# Nanobody substitutions against a DUF5615 family PIN-like protein

An arginine near the end of a helix offers a binder a positive charge, a long stalk to lean against and a backbone to hydrogen bond with. It belongs to the target, a DUF5615 family PIN-like protein from Synechococcus elongatus, and the binder is a 114-residue nanobody. All structures and outcomes here are computed predictions, with no assay behind them.

Target sequence: MKLLIDENLSPLLAQYAEQRRGYIAEAVHNIGFKRTSDEEIFAYAITHQQVVVTINYKDFLYLAQRLDPHPGVIVIREAGLSRSQQWERLDAALEYLEDLGTDLINQILEVKGIAEFRILQIPPL

Starting nanobody: QVQLVESGGGLVQAGGSLRLSCAASGSIISGNLVGWYRQAPGKQRELVAAIASSGKTVYADSVKGRFTLSRDNAKNTVYLQMNSLKPEDTAVYYCNVVAERSYWGQGTQVTVSS

The predicted pose of the binder on its target:
């Protein structure tokens, strides 16, 4: 599983995912995507087989319903998180997925808290 | 009822070029996200090129620099210019338009011989 960290999250999350958990990860901040729409971000992620990590549930839900297949989306639902809190949520989400032994193809993982997760099939089966 | 029709596929030698077209029977090309997917036998369908509503384009690394996606809003058509074709580009190519729902064409076969 490869990660793409959306622009509304700290780009250091990509570094932490790589150094601490061994994931291949990029941050939108680091690939020259200034003033880039969620359409462009998701199209890039799909072409590079990356799971998007974002706080923008609504726009990525809309896109995930219409772009089939996609590698998946991790949505951190909590607002106003510090950088360390963002990592805590991503770290917990990655551990949860490792424990399940599943990919996120055509799925959205909602991270509602450190121990509160929901997986949605999008588009539905 | 809006339909997408792909055309321009065929058999070509490695190193050759093809231009695919995706024509819409209604006005759904302008202002919408359009993607070109391909599917080889036994493989999952993959997005190789997309043009956003803004006009910005995104390409898979495997085709970047060889494929060019463009849009003609007056003709309700998008084009995929494919240059320097390789045998691994062999697939059925599908056009996708993301509007109020997702629209898909029937596909056009591209075969690149070595």

Numbering runs sequentially along each chain, without an antibody scheme. At the start, the binder's CDR3 meets that arginine, R66, and its neighbours Y62 and L67. CDR2 lies along the target helix carrying E39, E40, A43 and Y44, while the framework reaches the target's I46, T47, H48, D68 and P69. Each mutant is made from the working design, the best so far, and compared with it.

## V58L

What does V58L, an extra carbon in CDR2, do?

Computed binding goes down. The binder's valine rests against the target's A43 and Y44, whereas the leucine mutant cannot be placed reliably. Leucine branches farther from the backbone and may suit this helix surface less well. V58 stays.

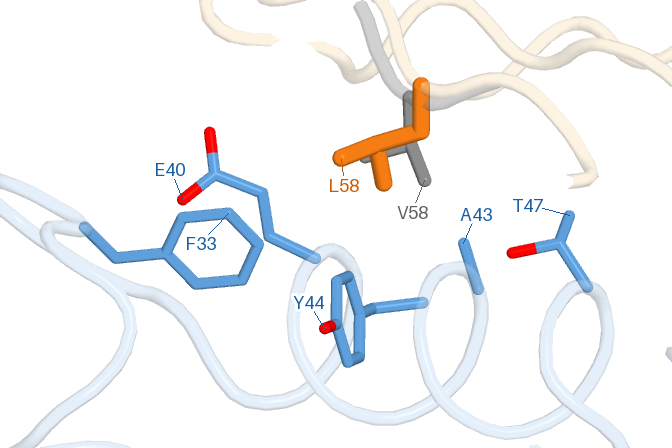
V58L near target F33, E40, A43, Y44 and T47, with the old side chain gray, the new one orange and target residues blue. Each close-up shows one of several predicted models, with close polar atoms joined by dashes; the discussion ignores those that don't recur across predictions.

## A99S and R101E

How does CDR3 respond to A99S together with the charge reversal R101E?

Computed binding goes up, and both substitutions enter the working design. The contacts hardly change: binder residue 99 keeps its backbone hydrogen bond to target Y62, and residue 101 still only grazes target R66. Removing a positive charge near that arginine plausibly eases repulsion, but neither substitution is tested alone.

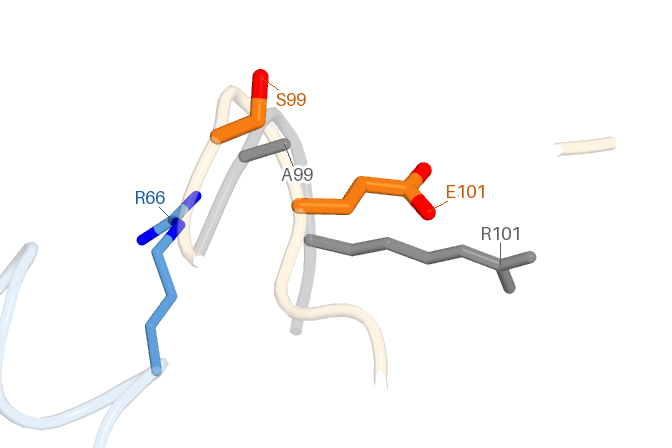
A99S and R101E, shown with target R66.

## V58T

What follows when V58T swaps a methyl group for a hydroxyl?

The result is a rise in computed binding. Threonine has nearly valine's shape, keeps the contact with target A43 and Y44, and adds a hydrogen bond to target T47. That bond is the likely source of the gain, and T58 is carried forward.

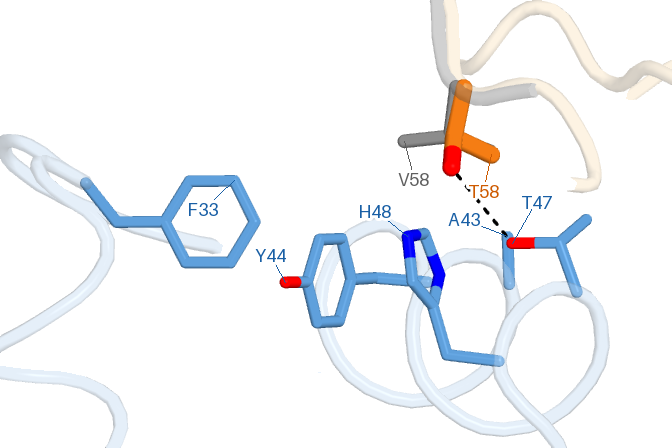
V58T among target F33, A43, Y44, T47 and H48.

## Y59F

What is the effect of Y59F, which removes a hydroxyl from CDR2?

Computed binding holds about level. Either ring only brushes the target's T47 and H48, so the hydroxyl seems to contribute little. Elsewhere, binder Y37 gains contact with target L67, D68 and P69, while binder L33 loses L67. The working design keeps Y59.

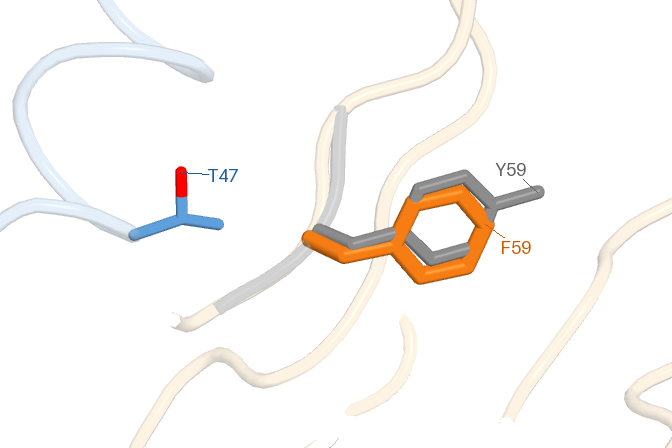
Y59F beside target T47.

## S99H

How does a histidine ring fare in CDR3, through S99H?

There is little change in computed binding. The serine's backbone bonds to target Y62, while histidine makes no consistent contact with the target. That bond appears dispensable here, and S99 is retained.

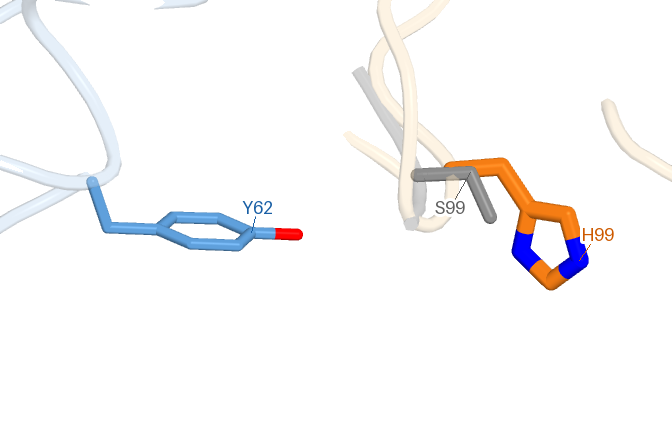
S99H with target Y62.

## E101S

What happens when E101S removes a negative charge from CDR3?

Computed binding stays much the same. Serine, like glutamate, sits at the fringe of target R66. If position 101 contributed to the earlier gain, losing the arginine probably mattered more than gaining an acid. E101 remains.

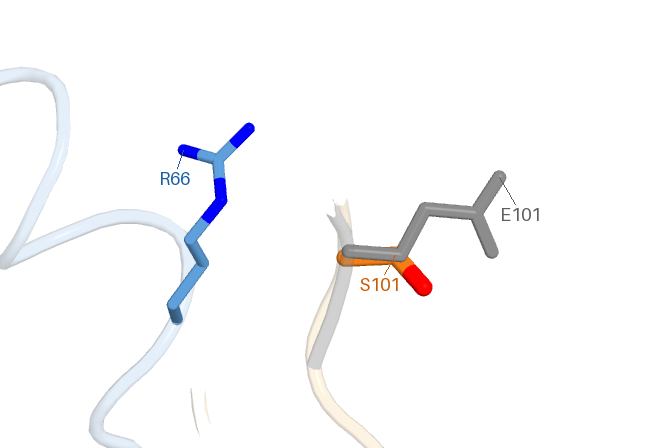
E101S next to target R66.

## L33I, K56E and S99W

What comes of changing each CDR at once, with L33I, K56E and S99W?

Computed binding goes down steeply, and no dependable pose emerges. In the working design, binder L33 lies against target E39 and L67, K56 against target E40, and S99 bonds to target Y62. An acid at 56 could repel E40, isoleucine reshapes a nonpolar contact, and tryptophan adds much bulk. Any of these could be responsible, and none is kept.

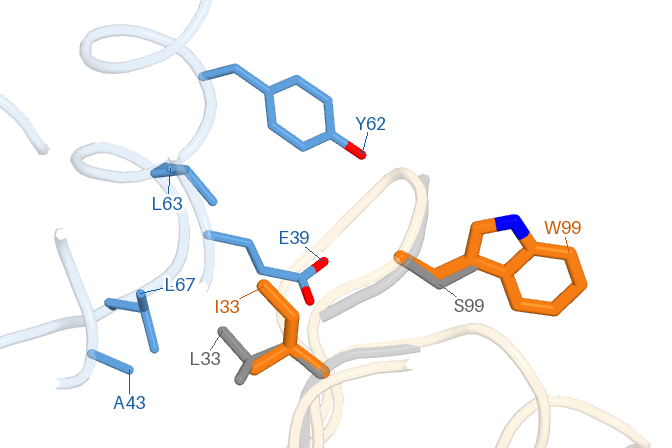
L33I and S99W, with the mutant laid onto the earlier design's pose, near target E39, A43, Y62, L63 and L67.

## T58F and S102T

How does T58F in CDR2 combine with S102T in CDR3?

The pair leaves computed binding roughly unchanged. Phenylalanine gives up the hydrogen bond to target T47 but spreads across target F33, E40, A43 and Y44. T102 loses serine's bond to the target's R66 backbone and only skims Q65 and R66. Binder Y37 gains target D68 and P69, while binder L33 and A52 lose L67 and E40, respectively.

Gains and losses may cancel, and neither substitution is adopted. Since the large ring is accommodated, size alone seems a poor explanation for the leucine result at 58.

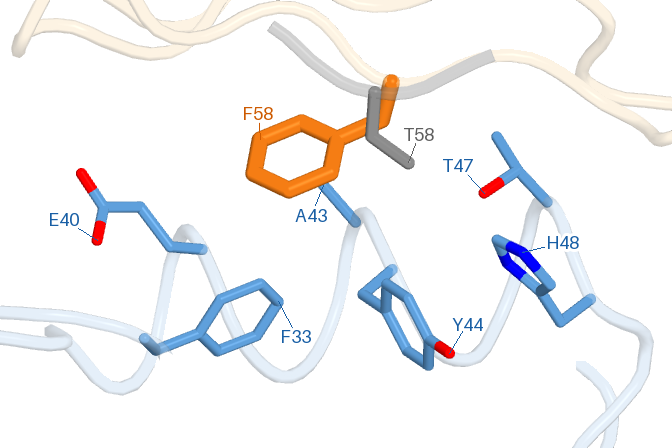
T58F among target F33, E40, A43, Y44, T47 and H48.

## S99R and S102D

What do S99R and S102D, a pair of opposite charges, do in CDR3?

They send computed binding far down. R99 keeps the backbone bond to target Y62 and adds one to R66, and binder E100 gains a backbone bond to Y62. D102 still touches target R66 but no longer bonds to its backbone.

Threonine also lost that bond without a net penalty, so the contacts do not fully explain the drop. Charge may be involved: R99 brings a positive group near R66, and aspartate cannot donate a hydrogen bond to a backbone carbonyl. Both serines stay.

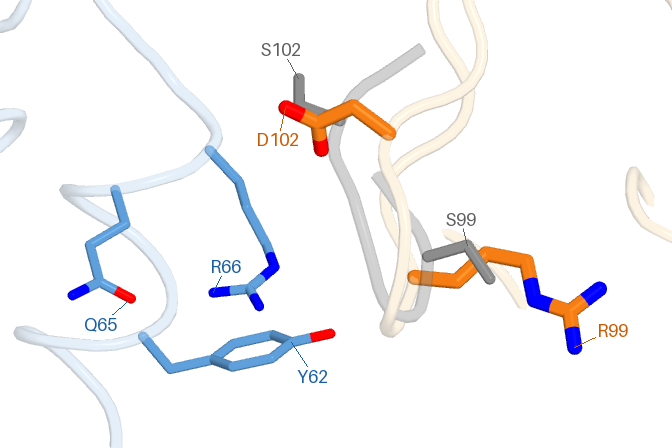
S99R and S102D near target Y62, Q65 and R66.

## S53T, T58Y and N96E

Where does the combination of S53T, T58Y and N96E lead?

Computed binding falls sharply, leaving the pose uncertain. Beforehand, binder S53 bonds to target E39 through backbone and side chain, T58 meets target A43, Y44 and T47, and N96 lies just within reach of target R66 and L67. An added methyl, a phenolic ring or a possibly buried charge could each upset the fit. Their effects cannot be separated, and all are dropped.

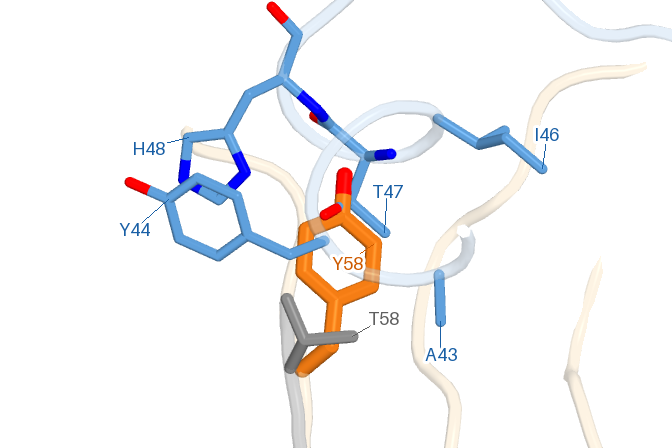
T58Y, with the mutant laid onto the earlier design's pose, near target A43, Y44, I46, T47 and H48.

## L33Y and Y59N

What results from adding a ring in CDR1 with L33Y and removing one in CDR2 with Y59N?

A large drop in computed binding follows, with no trustworthy placement. Tyrosine may be too bulky for the space binder L33 occupies between target E39 and L67. Y59 has only marginal contact with target T47 and H48, but its ring could support the nanobody's own fold. The working design is unchanged.

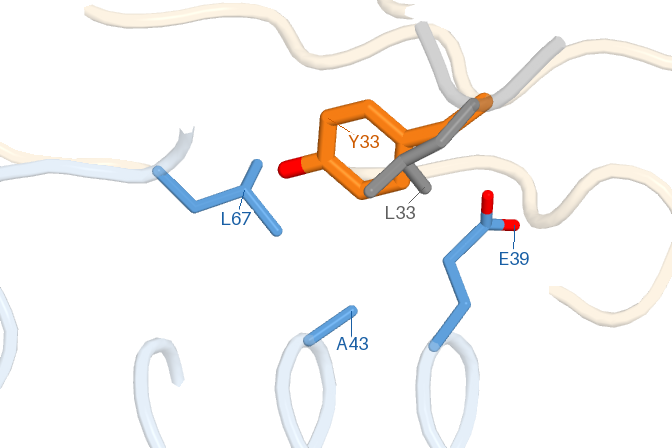
L33Y near target E39, A43 and L67.

## S53G

How does CDR2 respond when S53G removes a side chain?

Computed binding scarcely moves. Glycine loses the hydroxyl's bond to target E39 but preserves the backbone bond, and binder A52 now touches E39 too. The side-chain bond therefore looks optional, though S53 stays.

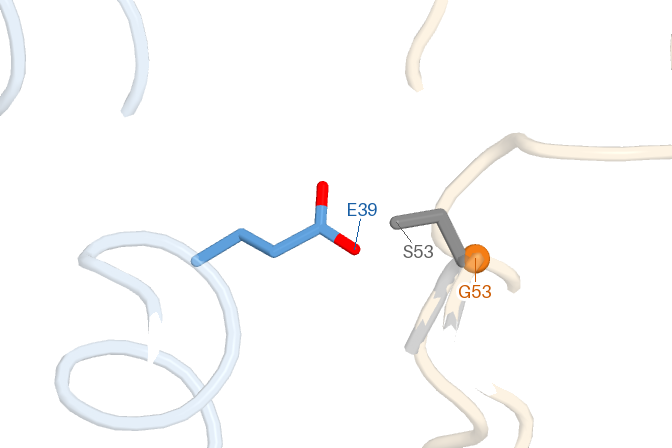
S53G beside target E39.

## L33Y and S54N

What does L33Y do when paired with S54N in CDR2?

Computed binding goes down a long way, and the pose is unresolved. The substitutions replace the leucine against target E39 and L67 and the serine that bonds to target E40. Tyrosine at 33 is common to this mutant and the Y59N one, which makes it the stronger suspect without clearing asparagine. Neither substitution is kept.

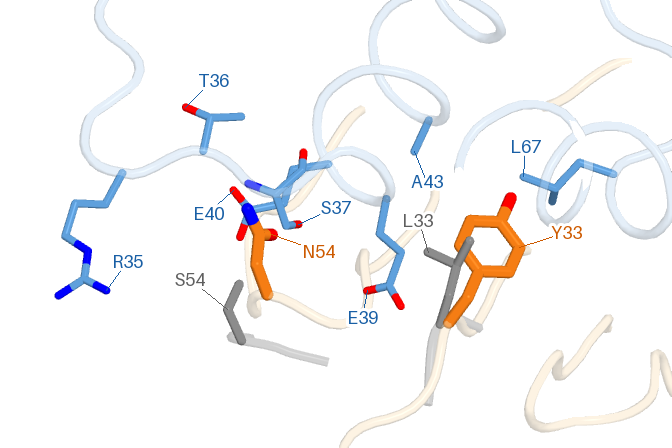
L33Y and S54N, with the mutant laid onto the earlier design's pose, near target R35, T36, S37, E39, E40, A43 and L67.

## T58F, E100D and S102N

How does T58F fare alongside E100D and S102N in CDR3?

Up goes computed binding, and all three join the working design. F58 again trades the bond to target T47 for broad contact with F33, E40, A43 and Y44. The shorter D100 keeps the backbone bond to target R66 and adds backbone and side-chain bonds to target Y62. N102, whose amide can donate a hydrogen bond, preserves both the bond to R66's backbone and the contact with that residue. Binder Y37 also settles against target L67 and D68, bonding to the D68 backbone.

T58F with S102T gave no gain, so the CDR3 substitutions plausibly matter, but no single change can claim the credit.

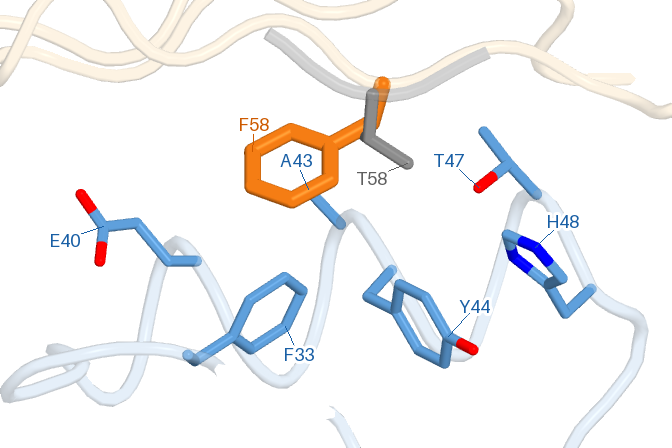
T58F with target F33, E40, A43, Y44, T47 and H48 around it.

## L33H, S99F and N102W

What happens with the aromatic substitutions L33H, S99F and N102W?

Computed binding drops heavily, and the nanobody adopts a different pose. H33 leaves target E39 and L67 for D103 and I105. F99 loses serine's backbone bonds to target Y62 and R66 and merely grazes Q49. W102 leaves target R66, bonds to the I46 backbone and lies against Q49, P69, H70, P71 and I105. The rings may not fit the original arrangement, and the mutant is set aside despite its new contacts.

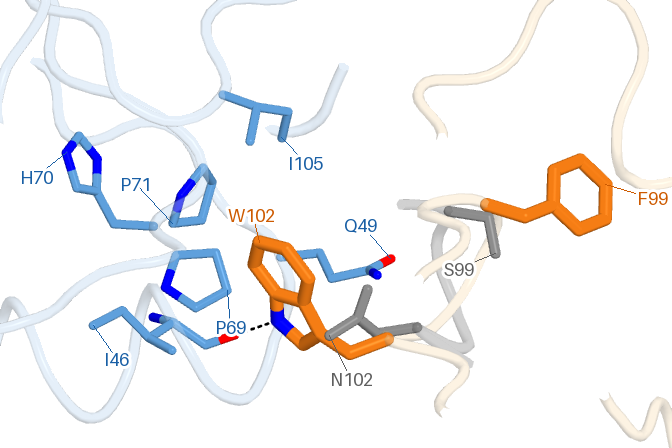
N102W and S99F, with the old binder laid onto the new pose, near target I46, Q49, P69, H70, P71 and I105.

## S99D and N102E

What is the effect of the acids S99D and N102E near the target's arginine?

Computed binding goes down markedly. D99 retains the backbone bonds to target Y62 and R66. E102 still touches R66 but loses the bond to its backbone and comes close to the like charge of target D68. Binder D100 also loses its bonds to Y62, and binder Y37 its contact with L67. Repulsion from D68 is a plausible cause, consistent with the earlier D102 mutant, though both also alter position 99. Neither acid is kept.

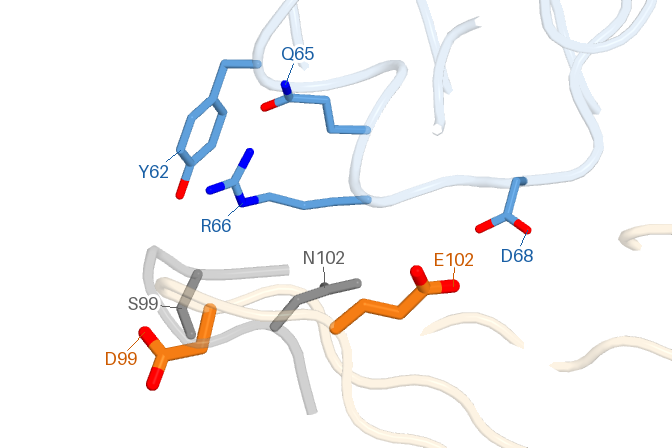
N102E and S99D near target Y62, Q65, R66 and D68.

## The final design

The best design overall is the T58F, E100D and S102N mutant. Relative to the start it carries V58F, A99S, E100D, R101E and S102N. Its computed binding is far higher, and its interface is predicted with confidence.

Final nanobody: QVQLVESGGGLVQAGGSLRLSCAASGSIISGNLVGWYRQAPGKQRELVAAIASSGKTFYADSVKGRFTLSRDNAKNTVYLQMNSLKPEDTAVYYCNVVSDENYWGQGTQVTVSS

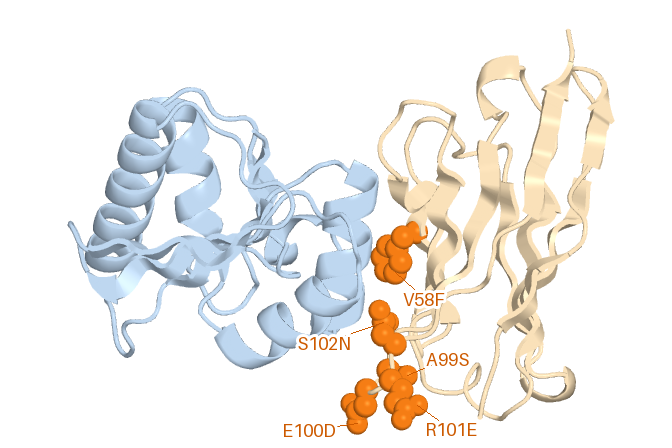
The whole final complex, with the target pale blue, the binder pale orange and side chains that differ from the start as orange spheres.

## What this target wants

Around the target's Y62 and R66, the predictions favor a CDR3 rich in backbone hydrogen bonds, with V98 against R66 and L67, serine at 99, aspartate at 100 and a small neutral donor such as asparagine at 102. Position 101 accepts glutamate or serine. The binder's framework Y37 and R45 hold the target's D68 and P69, with R45 supplying a salt bridge to D68.

Along the target's E39 to T47 helix, the predictions favor small residues at binder positions 52 to 54, lysine at 56 facing E40, and nonpolar L33 and L47. Position 58 can use threonine to bond with T47 or phenylalanine to cover F33, E40, A43 and Y44.

The predictions disfavor leucine at 58. They also argue against replacing L33, placing an acid at 56 or 102, or crowding CDR3 with large rings, although those warnings all come from mutants with several substitutions.